# Substitutions in an antibody Fv against a bacterial TusA family sulfurtransferase

The target, a bacterial sulfurtransferase TusA family protein: MDVKEDHLLDARGLKCPMPSVKTALALEQLESGGIVKVIIDDPVSRNDLPQWVKGNGHHVLGIEEKDDCVEVYVKKGGG

The starting Fv, numbered sequentially along each chain: VH: DVKLVESGGGLVKPGGSLKLSCAASGFIVIKAYMSWVRQTPEKRLEWVAIILNGANIAYYSDSVKGRFTISRDNAKNTLYLQMSSLKSEDTAMYYCTRAGPSLSMGGAAAYWGQGTSVTVSS VL: DIQMTQSPASLSASVGETVTITCRASGNVDGYLAWYQQKQGKSPQLLVYNANNLNDGVPSRFSGSGSGTQYSLKINSLQPEDFGSYYCQHLRGAPFTFGGGTKLEIK

Folding the sequences together gives this model.
């Protein structure tokens, strides 16, 4: 992805639901439209984090697969 | 003034079902991380289930997975625990809990109801 | 799954004494640890979150410490209202397991 994040959240080693909890905290520090890049390696969170993001009025801009992790780009919704 | 009030407990035979309710006031249930925690007759605390804010994403302890369902009714501001295939090991006081008002508190249960008693016995 | 081993299971102490309760995790919980107090006939109450932060209204004679797999709750200068049961819980991820509890009794 050619998206520049405003904040990098390294959530590797965290199990569900903690990547969602940490993403929520990171988004609270940003203005609407701000971008968090979230790095996760928990297989359950790979499926759950995008769903949580959308359910809370935010946007998934993209997901990049890496060898040992997944990078999820989250844009803070209006609110 | 956060308040959680559990109800729906009782005596049930093995294999039976119960639905527990937790009426919430002072906050909006869908905006909070809500959990059920139970306390056995031996006074052990056991986490049962959690439902995430803003989404219908839930996680369960292995001992109840497939038998219990956590849910909420946003119009009634109420959390539920549907229990089925009950076993004697499910006998406990069931507490409704909410995480602290700031997510920076790490999900710790800052608010507890008074509990509702479930007895599973022949 | 991470298991929490809490010790001691029971403890007798006098008012004015200082006591320490410990929890050992079977894997790193990275400071995601809470302590609860339960008085006879009451619901548990949150004392400490994130290993070392006191919840609002908790007296400063309580303190939490630790990192990694080893955590402690210290109660300085015990008061009559401090007797009861204490539980740790990790919050690193589901399942959010509790320690087995410590019953603190008056000597």
């Amino acid at each position: 992805m050619d998206v520049k994040e405003d904040h990098l959240l390294d959530a590797r080693g965290l199990k569900c639901p903690m990547p969602s909890v940490k993403t929520a905290l990171a988004l609270e520090q940003l203005e609407s439209g701000g971008i968090v890049k979230v790095i996760i390696d928990d297989p359950v969170s790979r499926n759950d984090l995008p769903q949580w993001v959308k359910g809370n009025g935010h946007h998934v801009l993209g997901i990049e697969e890496k060898d040992d992790c997944v990078e999820v780009y989250v844009k803070k919704g209006g609110g | 003034d956060v308040k959680l009030v559990e109800s729906g407990g009782g005596l049930v035979k093995p294999g039976g079902s119960l639905k527990l309710s937790c009426a919430a006031s002072g906050f909006i249930v869908i905006k909070a991380y809500m959990s059920w925690v139970r306390q056995t007759p031996e006074k052990r605390l056991e986490w049962v289930a959690i439902i995430l804010n803003g989404a219908n994403i839930a996680y369960y302890s292995d001992s109840v997975k497939g038998r219990f369902t956590i849910s909420r009714d946003n119009a009634k501001n109420t959390l539920y625990l549907q229990m089925s295939s009950l076993k004697s090991e499910d006998t406990a006081m069931y507490y409704c809990t909410r995480a602290g008002p700031s997510l920076s508190m790490g999900g710790a249960a800052a608010y507890w109801g008074q509990g509702t008693s479930v007895t599973v016995s022949s | 799954d991470i298991q929490m081993t809490q010790s001691p299971a029971s403890l007798s102490a006098s008012v004015g004494e200082t006591v320490t309760i410990t929890c050992r995790a079977s894997g790193n919980v990275d400071g995601y640890l809470a302590w609860y107090q339960q008085k006879q006939g009451k619901s548990p109450q949150l004392l400490v979150y994130n290993a070392n932060n006191l919840n609002d209204g908790v007296p400063s004679r309580f303190s939490g410490s630790g990192s990694g797999t080893q955590y402690s709750l210290k109660i300085n200068s015990l008061q009559p209202e401090d007797f009861g049961s204490y539980y740790c819980q990790h919050l690193r991820g589901a399942p959010f397991t509790f320690g087995g509890g410590t019953k603190l009794e008056i000597k």

All structures and changes in binding described here are computational predictions, unconfirmed by measurement.

## Heavy G54Q

Heavy G54, in CDR-H2, only grazes target G55 and N56. Substituting glutamine is predicted to be tolerated, with no clear gain. The new side chain rests against target N56, and hydrogen bonds appear from heavy Y33 to target W52 and from heavy N53 to target N56. These additions bring no evident benefit, and the starting design remains the baseline.

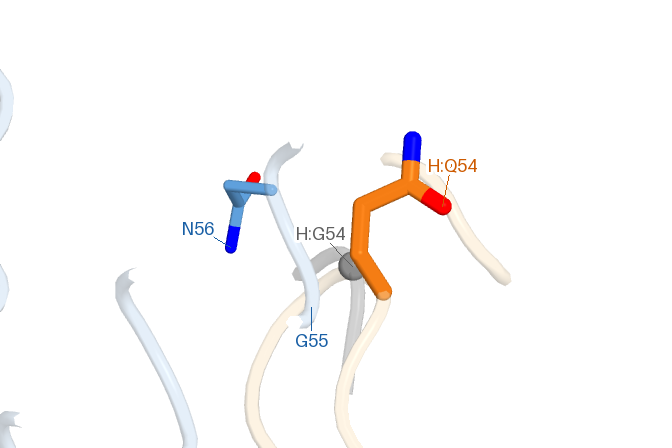
Heavy G54Q beside target G55 and N56, with the old side chain in gray, the new one in orange and target residues in blue. The close-ups each come from a single predicted structure, whose polar contacts are dashed; a bond that most other predictions lack is treated as absent in the text.

## Heavy G107L

Heavy G107, in CDR-H3, has no lasting contact with the target. With leucine here, the variant ranks far higher and becomes the baseline. Heavy L107 reaches target P17, M18 and V21, while heavy L103 gains contact with target E28. The leucine probably fills space over a hydrophobic patch that glycine leaves uncovered.

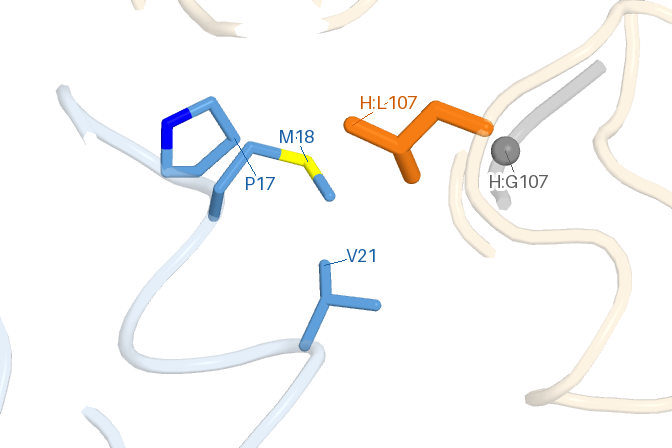
Heavy G107L with target P17, M18 and V21.

## Heavy N56D + light Y32E

Heavy N56, in CDR-H2, makes no steady contact, whereas light Y32, in CDR-L1, lies against target M18 and hydrogen-bonds to target K22. The pair comes out ahead in the prediction, and both substitutions enter the baseline.

Light E32 forms a salt bridge with target K22, heavy D56 brushes target Q51, and heavy L107 loses contact with target P17 and M18. Pairing a carboxylate with the lysine is a plausible source of the gain, although neither substitution is tested alone.

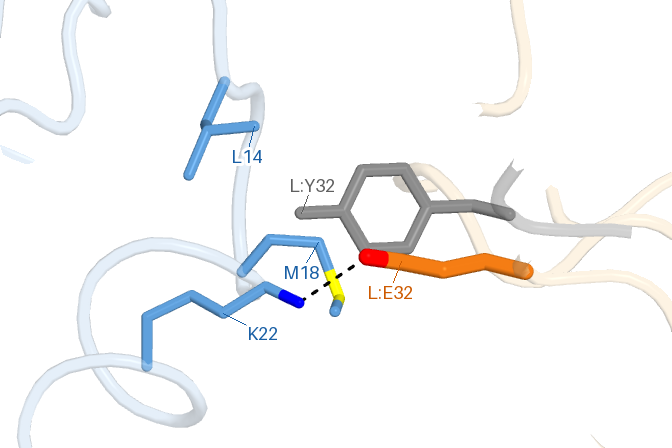
Light Y32E with target L14, M18 and K22.

## Heavy S104G

Heavy S104, in CDR-H3, makes only glancing contact with target L25. Glycine leaves the ranking essentially level and is not adopted. The same faint contact persists, suggesting that the serine side chain contributes little.

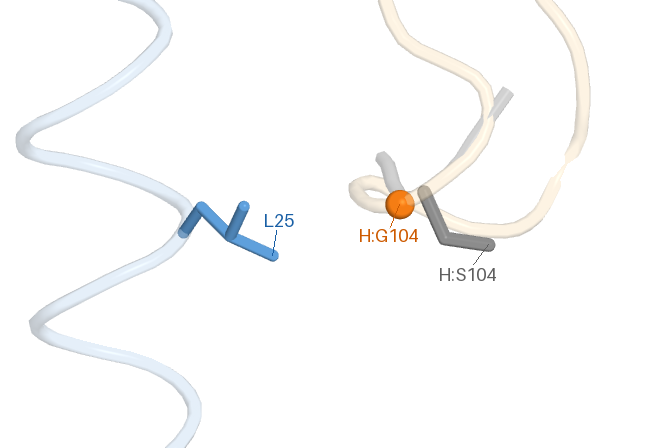
Heavy S104G near target L25.

## Light R92M + light F96W

Both positions lie in CDR-L3, where light R92 skims target L14, K15 and M18, and light F96 sits against target P17. Together the substitutions are predicted to be severely damaging, so the baseline stands. Light M92 brushes only target M18, and light W96 still meets target P17. These modest differences neither explain the loss nor show which substitution causes it.

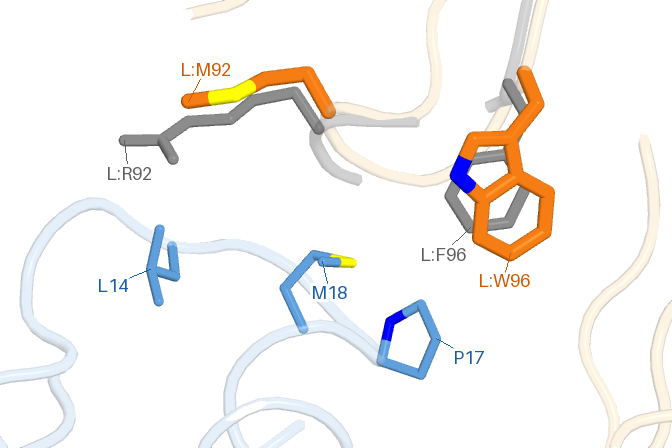
Light R92M + light F96W with target L14, P17 and M18.

## Light A94S

Light A94, in CDR-L3, shares a backbone-to-backbone hydrogen bond with target C16. The serine variant ranks about the same and is not carried forward. It keeps the bond and adds side-chain contact with that cysteine. A bond between main-chain atoms needs no particular side chain, which probably accounts for the tolerance.

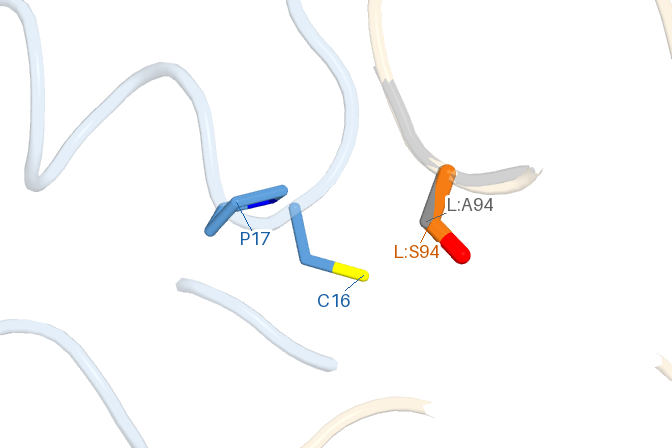
Light A94S beside target C16 and P17.

## Light F96W

Here light F96, which rests on target P17, is replaced on its own. The variant falls far behind in the prediction, and phenylalanine stays. Tryptophan still contacts the proline, so no lost contact explains the result; its larger ring system may fit poorly in the available space. This substitution is sufficient to account for the earlier loss with light R92M + light F96W.

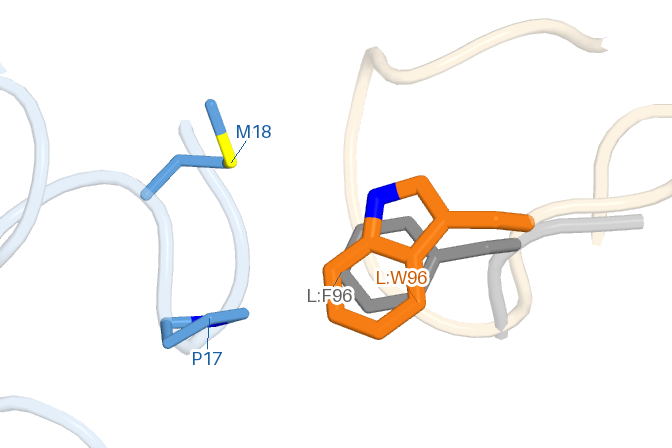
Light F96W with target P17 and M18.

## Heavy N53S + heavy Y59M

In CDR-H2, heavy N53 hydrogen-bonds to target W52 and N56 through both backbone and side-chain interactions. Heavy Y59 covers target C16 and P17 and hydrogen-bonds to target D48. The double variant ranks far lower and is set aside.

Heavy S53 retains most of the bonding but loses the side-chain bond to target N56. Heavy M59 still covers the cysteine and proline but has no hydroxyl for target D48. The bond from light A94 to target C16 also disappears, as does contact between heavy L103 and target A24. The thinner polar network is a likely cause, though the two substitutions cannot be separated here.

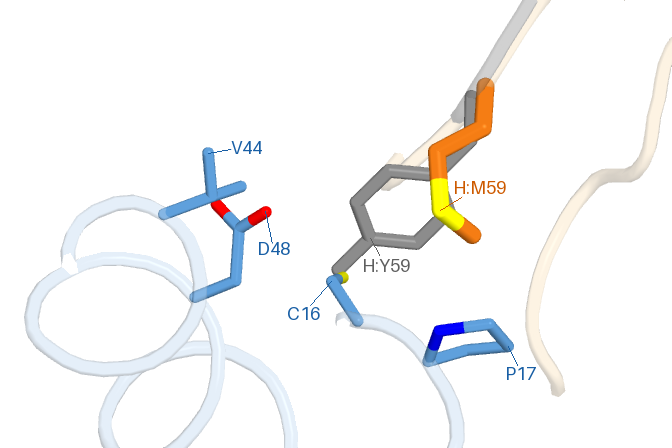
Heavy Y59M with target C16, P17, V44 and D48.

## Heavy Y59R

This variant changes only heavy Y59, which links target C16, P17 and D48. Arginine is predicted to be highly damaging and is not kept. Although it could in principle pair with an aspartate, it retains only the contact with target C16, and light A94 again loses its backbone bond. The rigid tyrosine ring probably covers the target loop and positions a hydrogen-bonding group in a way that flexible arginine cannot.

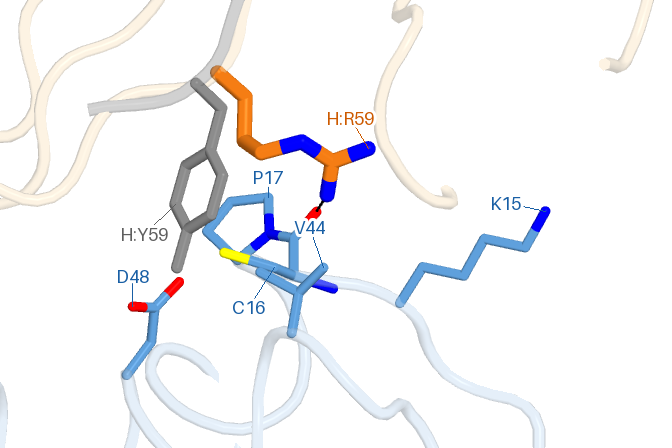
Heavy Y59R with target K15, C16, P17, V44 and D48.

## Heavy Y33M + light R92L

Heavy Y33, in CDR-H1, leans on target V21, and light R92 lightly touches target L14, K15 and M18. This combination comes out behind in the prediction, leaving the baseline unchanged. Heavy M33 still meets target V21, light L92 grazes target K15 and M18, and heavy L107 regains target M18. Losing the aromatic ring may worsen the fit, but the contacts give no clear explanation and either substitution could be responsible.

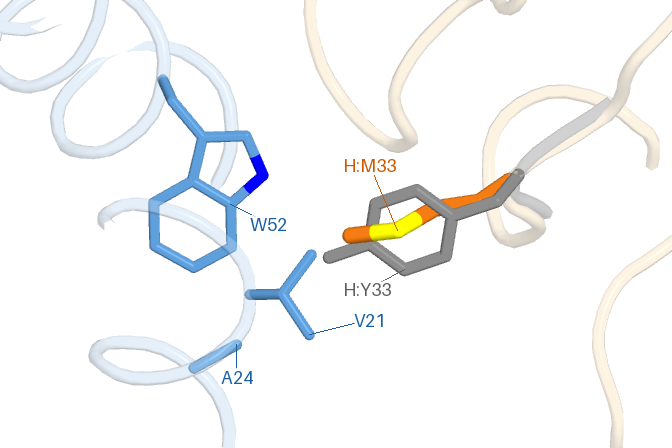
Heavy Y33M with target V21, A24 and W52.

## Light G93H

Light G93, in CDR-L3, lies at the fringe of target K15, C16 and M18. Histidine is predicted to be tolerated without improving the design, so glycine remains. The ring settles against target K15, while heavy N53 loses a hydrogen bond to target N56. There appears to be room for a side chain here, but little reward for this one.

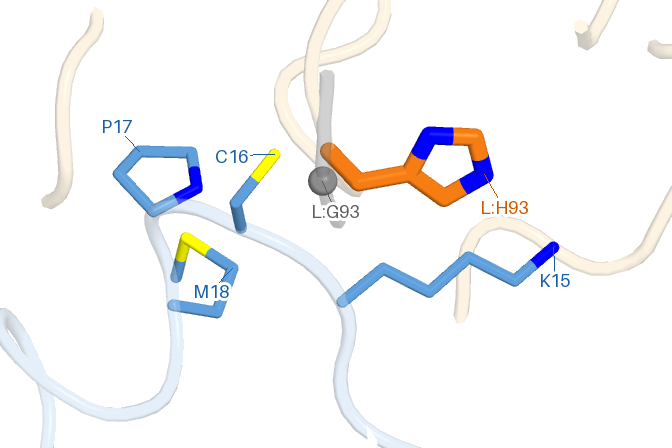
Light G93H with target K15, C16, P17 and M18.

## Heavy L107F

In the baseline, heavy L107 contacts target V21. Enlarging it to phenylalanine ranks far lower, and leucine is retained. The ring reaches target P17 and M18 as well as V21, while heavy N53 loses a hydrogen bond to target N56. Touching more residues does not guarantee a better fit. Since leucine outranks both glycine and phenylalanine, the site probably suits a medium-sized aliphatic group and is crowded by a rigid ring.

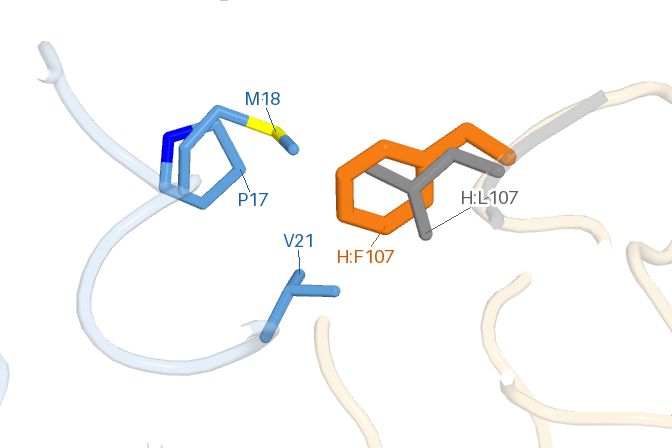
Heavy L107F with target P17, M18 and V21.

## Heavy L52P + heavy L103D

Heavy L52, in CDR-H2, lies against target P17 and W52, and heavy L103, in CDR-H3, spans target A24, L25 and E28. The prediction puts this variant far behind, and neither substitution is kept.

Heavy P52 only skims its former partners, and heavy I57 loses target W52. Heavy D103 keeps target A24 and L25 but brings a negative charge close to target E28. Heavy Y33 gains target P17 and heavy L107 gains target M18, evidently without compensating. Poorer hydrophobic packing and charge repulsion may both contribute.

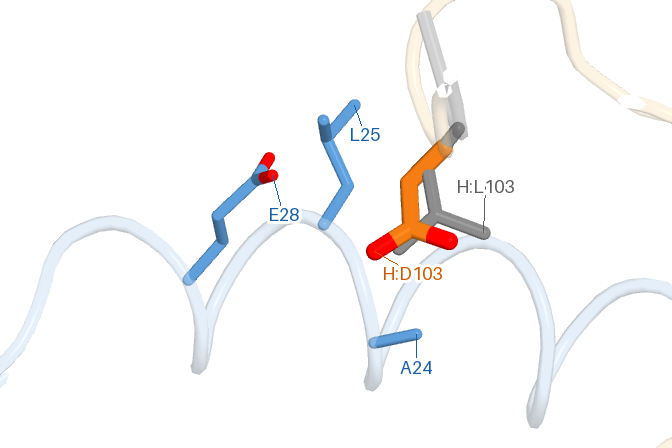
Heavy L103D with target A24, L25 and E28.

## Heavy N53V + heavy I57W

Heavy N53 hydrogen-bonds to target W52 and N56, while heavy I57, also in CDR-H2, fits against target D48, Q51 and W52. Changing both is predicted to be strongly damaging, and the baseline holds.

Heavy V53 makes none of those hydrogen bonds, though heavy W57 keeps the isoleucine's partners. Heavy L52 loses target W52 and heavy L103 loses target E28, while heavy L107 and light F96 gain target M18 and light R92 gains target L14. This pattern suggests a shifted interface, which could stem from the missing bonds, the tryptophan's bulk or both.

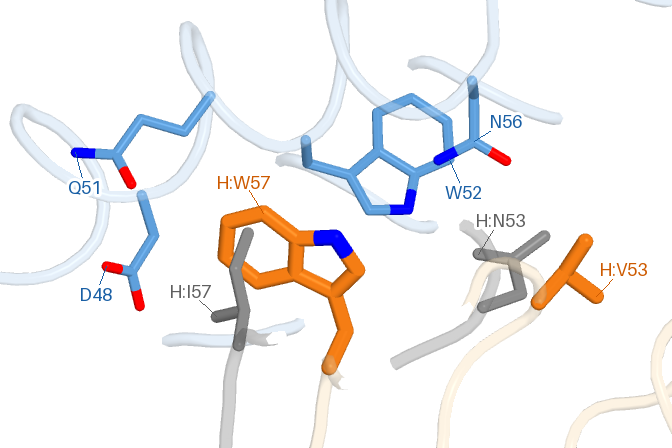
Heavy N53V + heavy I57W with target D48, Q51, W52 and N56.

## Light A94I

Light A94 binds target C16 through its backbone in the model. With isoleucine, the variant ranks level with the baseline, which keeps alanine. Like serine, isoleucine preserves the hydrogen bond and adds contact with the cysteine. That both polar and branched hydrophobic residues are accepted supports a mainly backbone role for this position.

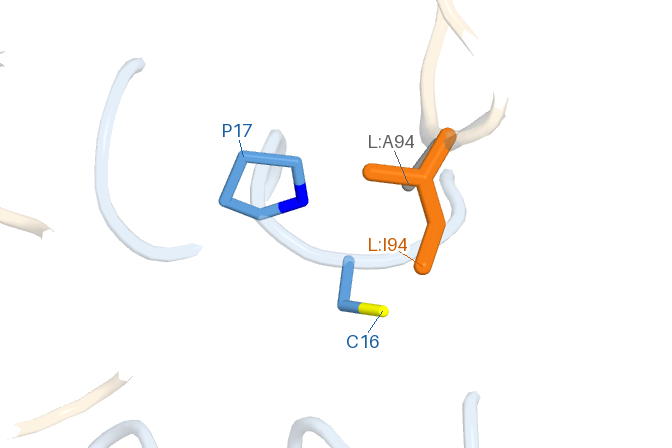
Light A94I beside target C16 and P17.

## Heavy L103A + light R92Y

Heavy L103 contacts target A24, L25 and E28, while light R92 is only loosely associated with target L14, K15 and M18. The pair is predicted to be tolerated, with no net advantage, and is not adopted. Heavy A103 keeps target L25 and makes a backbone hydrogen bond with target E28, and light Y92 rests on target L14. The leucine may be dispensable, or a gain at one position may mask a loss at the other.

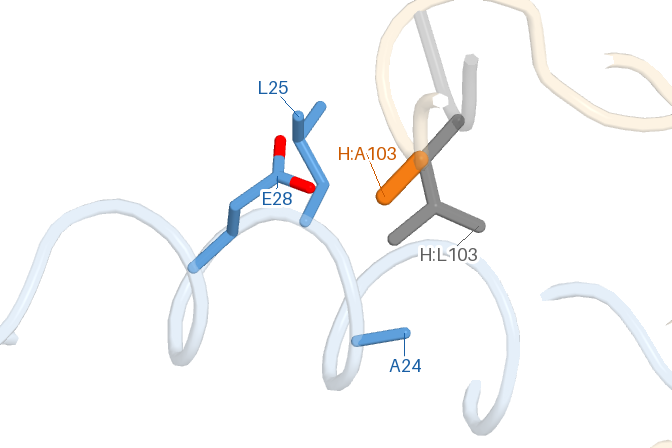
Heavy L103A with target A24, L25 and E28.

## Light R92N

Light R92, with its faint contacts to target L14, K15 and M18, is now replaced alone. Asparagine is predicted to be advantageous and joins the baseline. It only brushes target L14 and M18, but light E32 gains contact with target M18.

Removing a long, positive side chain near target K15 may ease repulsion and let neighboring residues settle. Methionine, leucine and tyrosine also remove that charge, but each appears only alongside another substitution, so this explanation remains tentative.

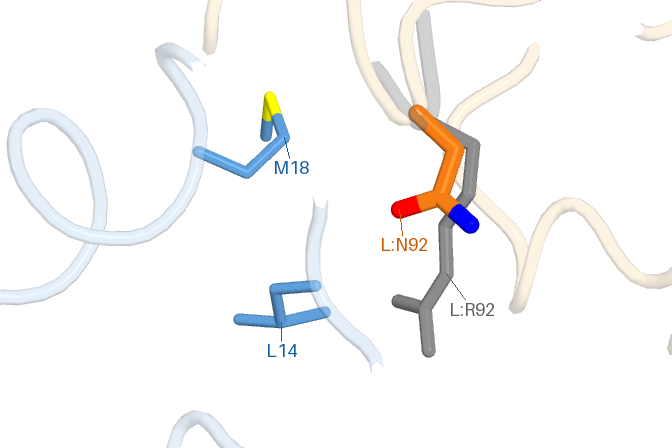
Light R92N near target L14 and M18.

## Heavy Y59L

Heavy Y59 lies over target C16 and P17 with its hydroxyl bonded to target D48. The leucine variant ranks lower, and tyrosine stays. Leucine preserves both nonpolar contacts, and heavy L107 gains target P17, but the bond to target D48 is gone. Every replacement tried here loses that bond, which suggests that it matters. The loss may be smaller than in the arginine and methionine variants because light A94 keeps its backbone bond.

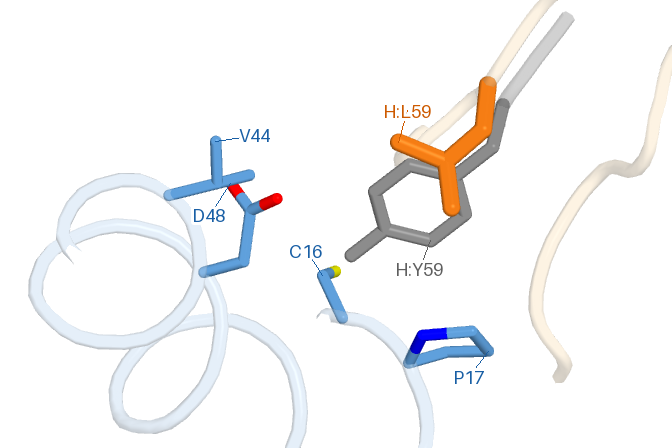
Heavy Y59L with target C16, P17, V44 and D48.

## The resulting design

The best design carries heavy N56D + heavy G107L + light Y32E + light R92N. It ranks far higher than the starting Fv, and its interface is predicted with confidence.

Its sequence: VH: DVKLVESGGGLVKPGGSLKLSCAASGFIVIKAYMSWVRQTPEKRLEWVAIILNGADIAYYSDSVKGRFTISRDNAKNTLYLQMSSLKSEDTAMYYCTRAGPSLSMGLAAAYWGQGTSVTVSS VL: DIQMTQSPASLSASVGETVTITCRASGNVDGELAWYQQKQGKSPQLLVYNANNLNDGVPSRFSGSGSGTQYSLKINSLQPEDFGSYYCQHLNGAPFTFGGGTKLEIK

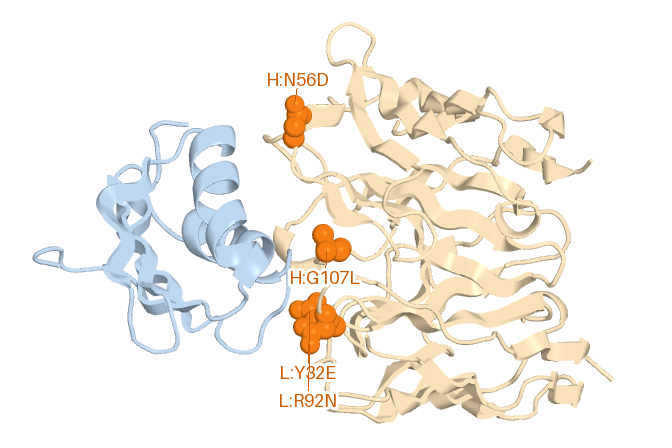
The whole final complex, with the target in pale blue, the binder in pale orange and side chains that differ from the start as orange spheres.

## What this target wants from a binder

The predictions favor closely fitted hydrophobic side chains around target P17, V21 and W52. Leucine at heavy 107, against target V21, gives the largest gain, and phenylalanine is preferred to tryptophan at light 96, against target P17. Heavy Y33, L52 and I57 complete this surface, while heavy L103 extends it toward target A24 and L25, although their individual contributions are not isolated.

Among polar contacts, the predictions favor tyrosine at heavy 59, with its ring over target C16 and P17 and its hydroxyl at target D48. They also support keeping heavy N53 bonded to target W52 and N56, and the backbone of light 94 bonded to target C16. Glutamate at light 32, facing target K22, is favored together with aspartate at heavy 56, and small, neutral asparagine is preferred to arginine at light 92.

The substitutions tried at heavy 54 and 104 and light 93 and 94 make little predicted difference. The predictions argue against larger aromatic rings at heavy 107 and light 96 and against giving up the hydrogen bond to target D48. On the weaker evidence of paired substitutions, they also disfavor proline at heavy 52, a nonpolar residue at heavy 53 and a negative charge beside target E28.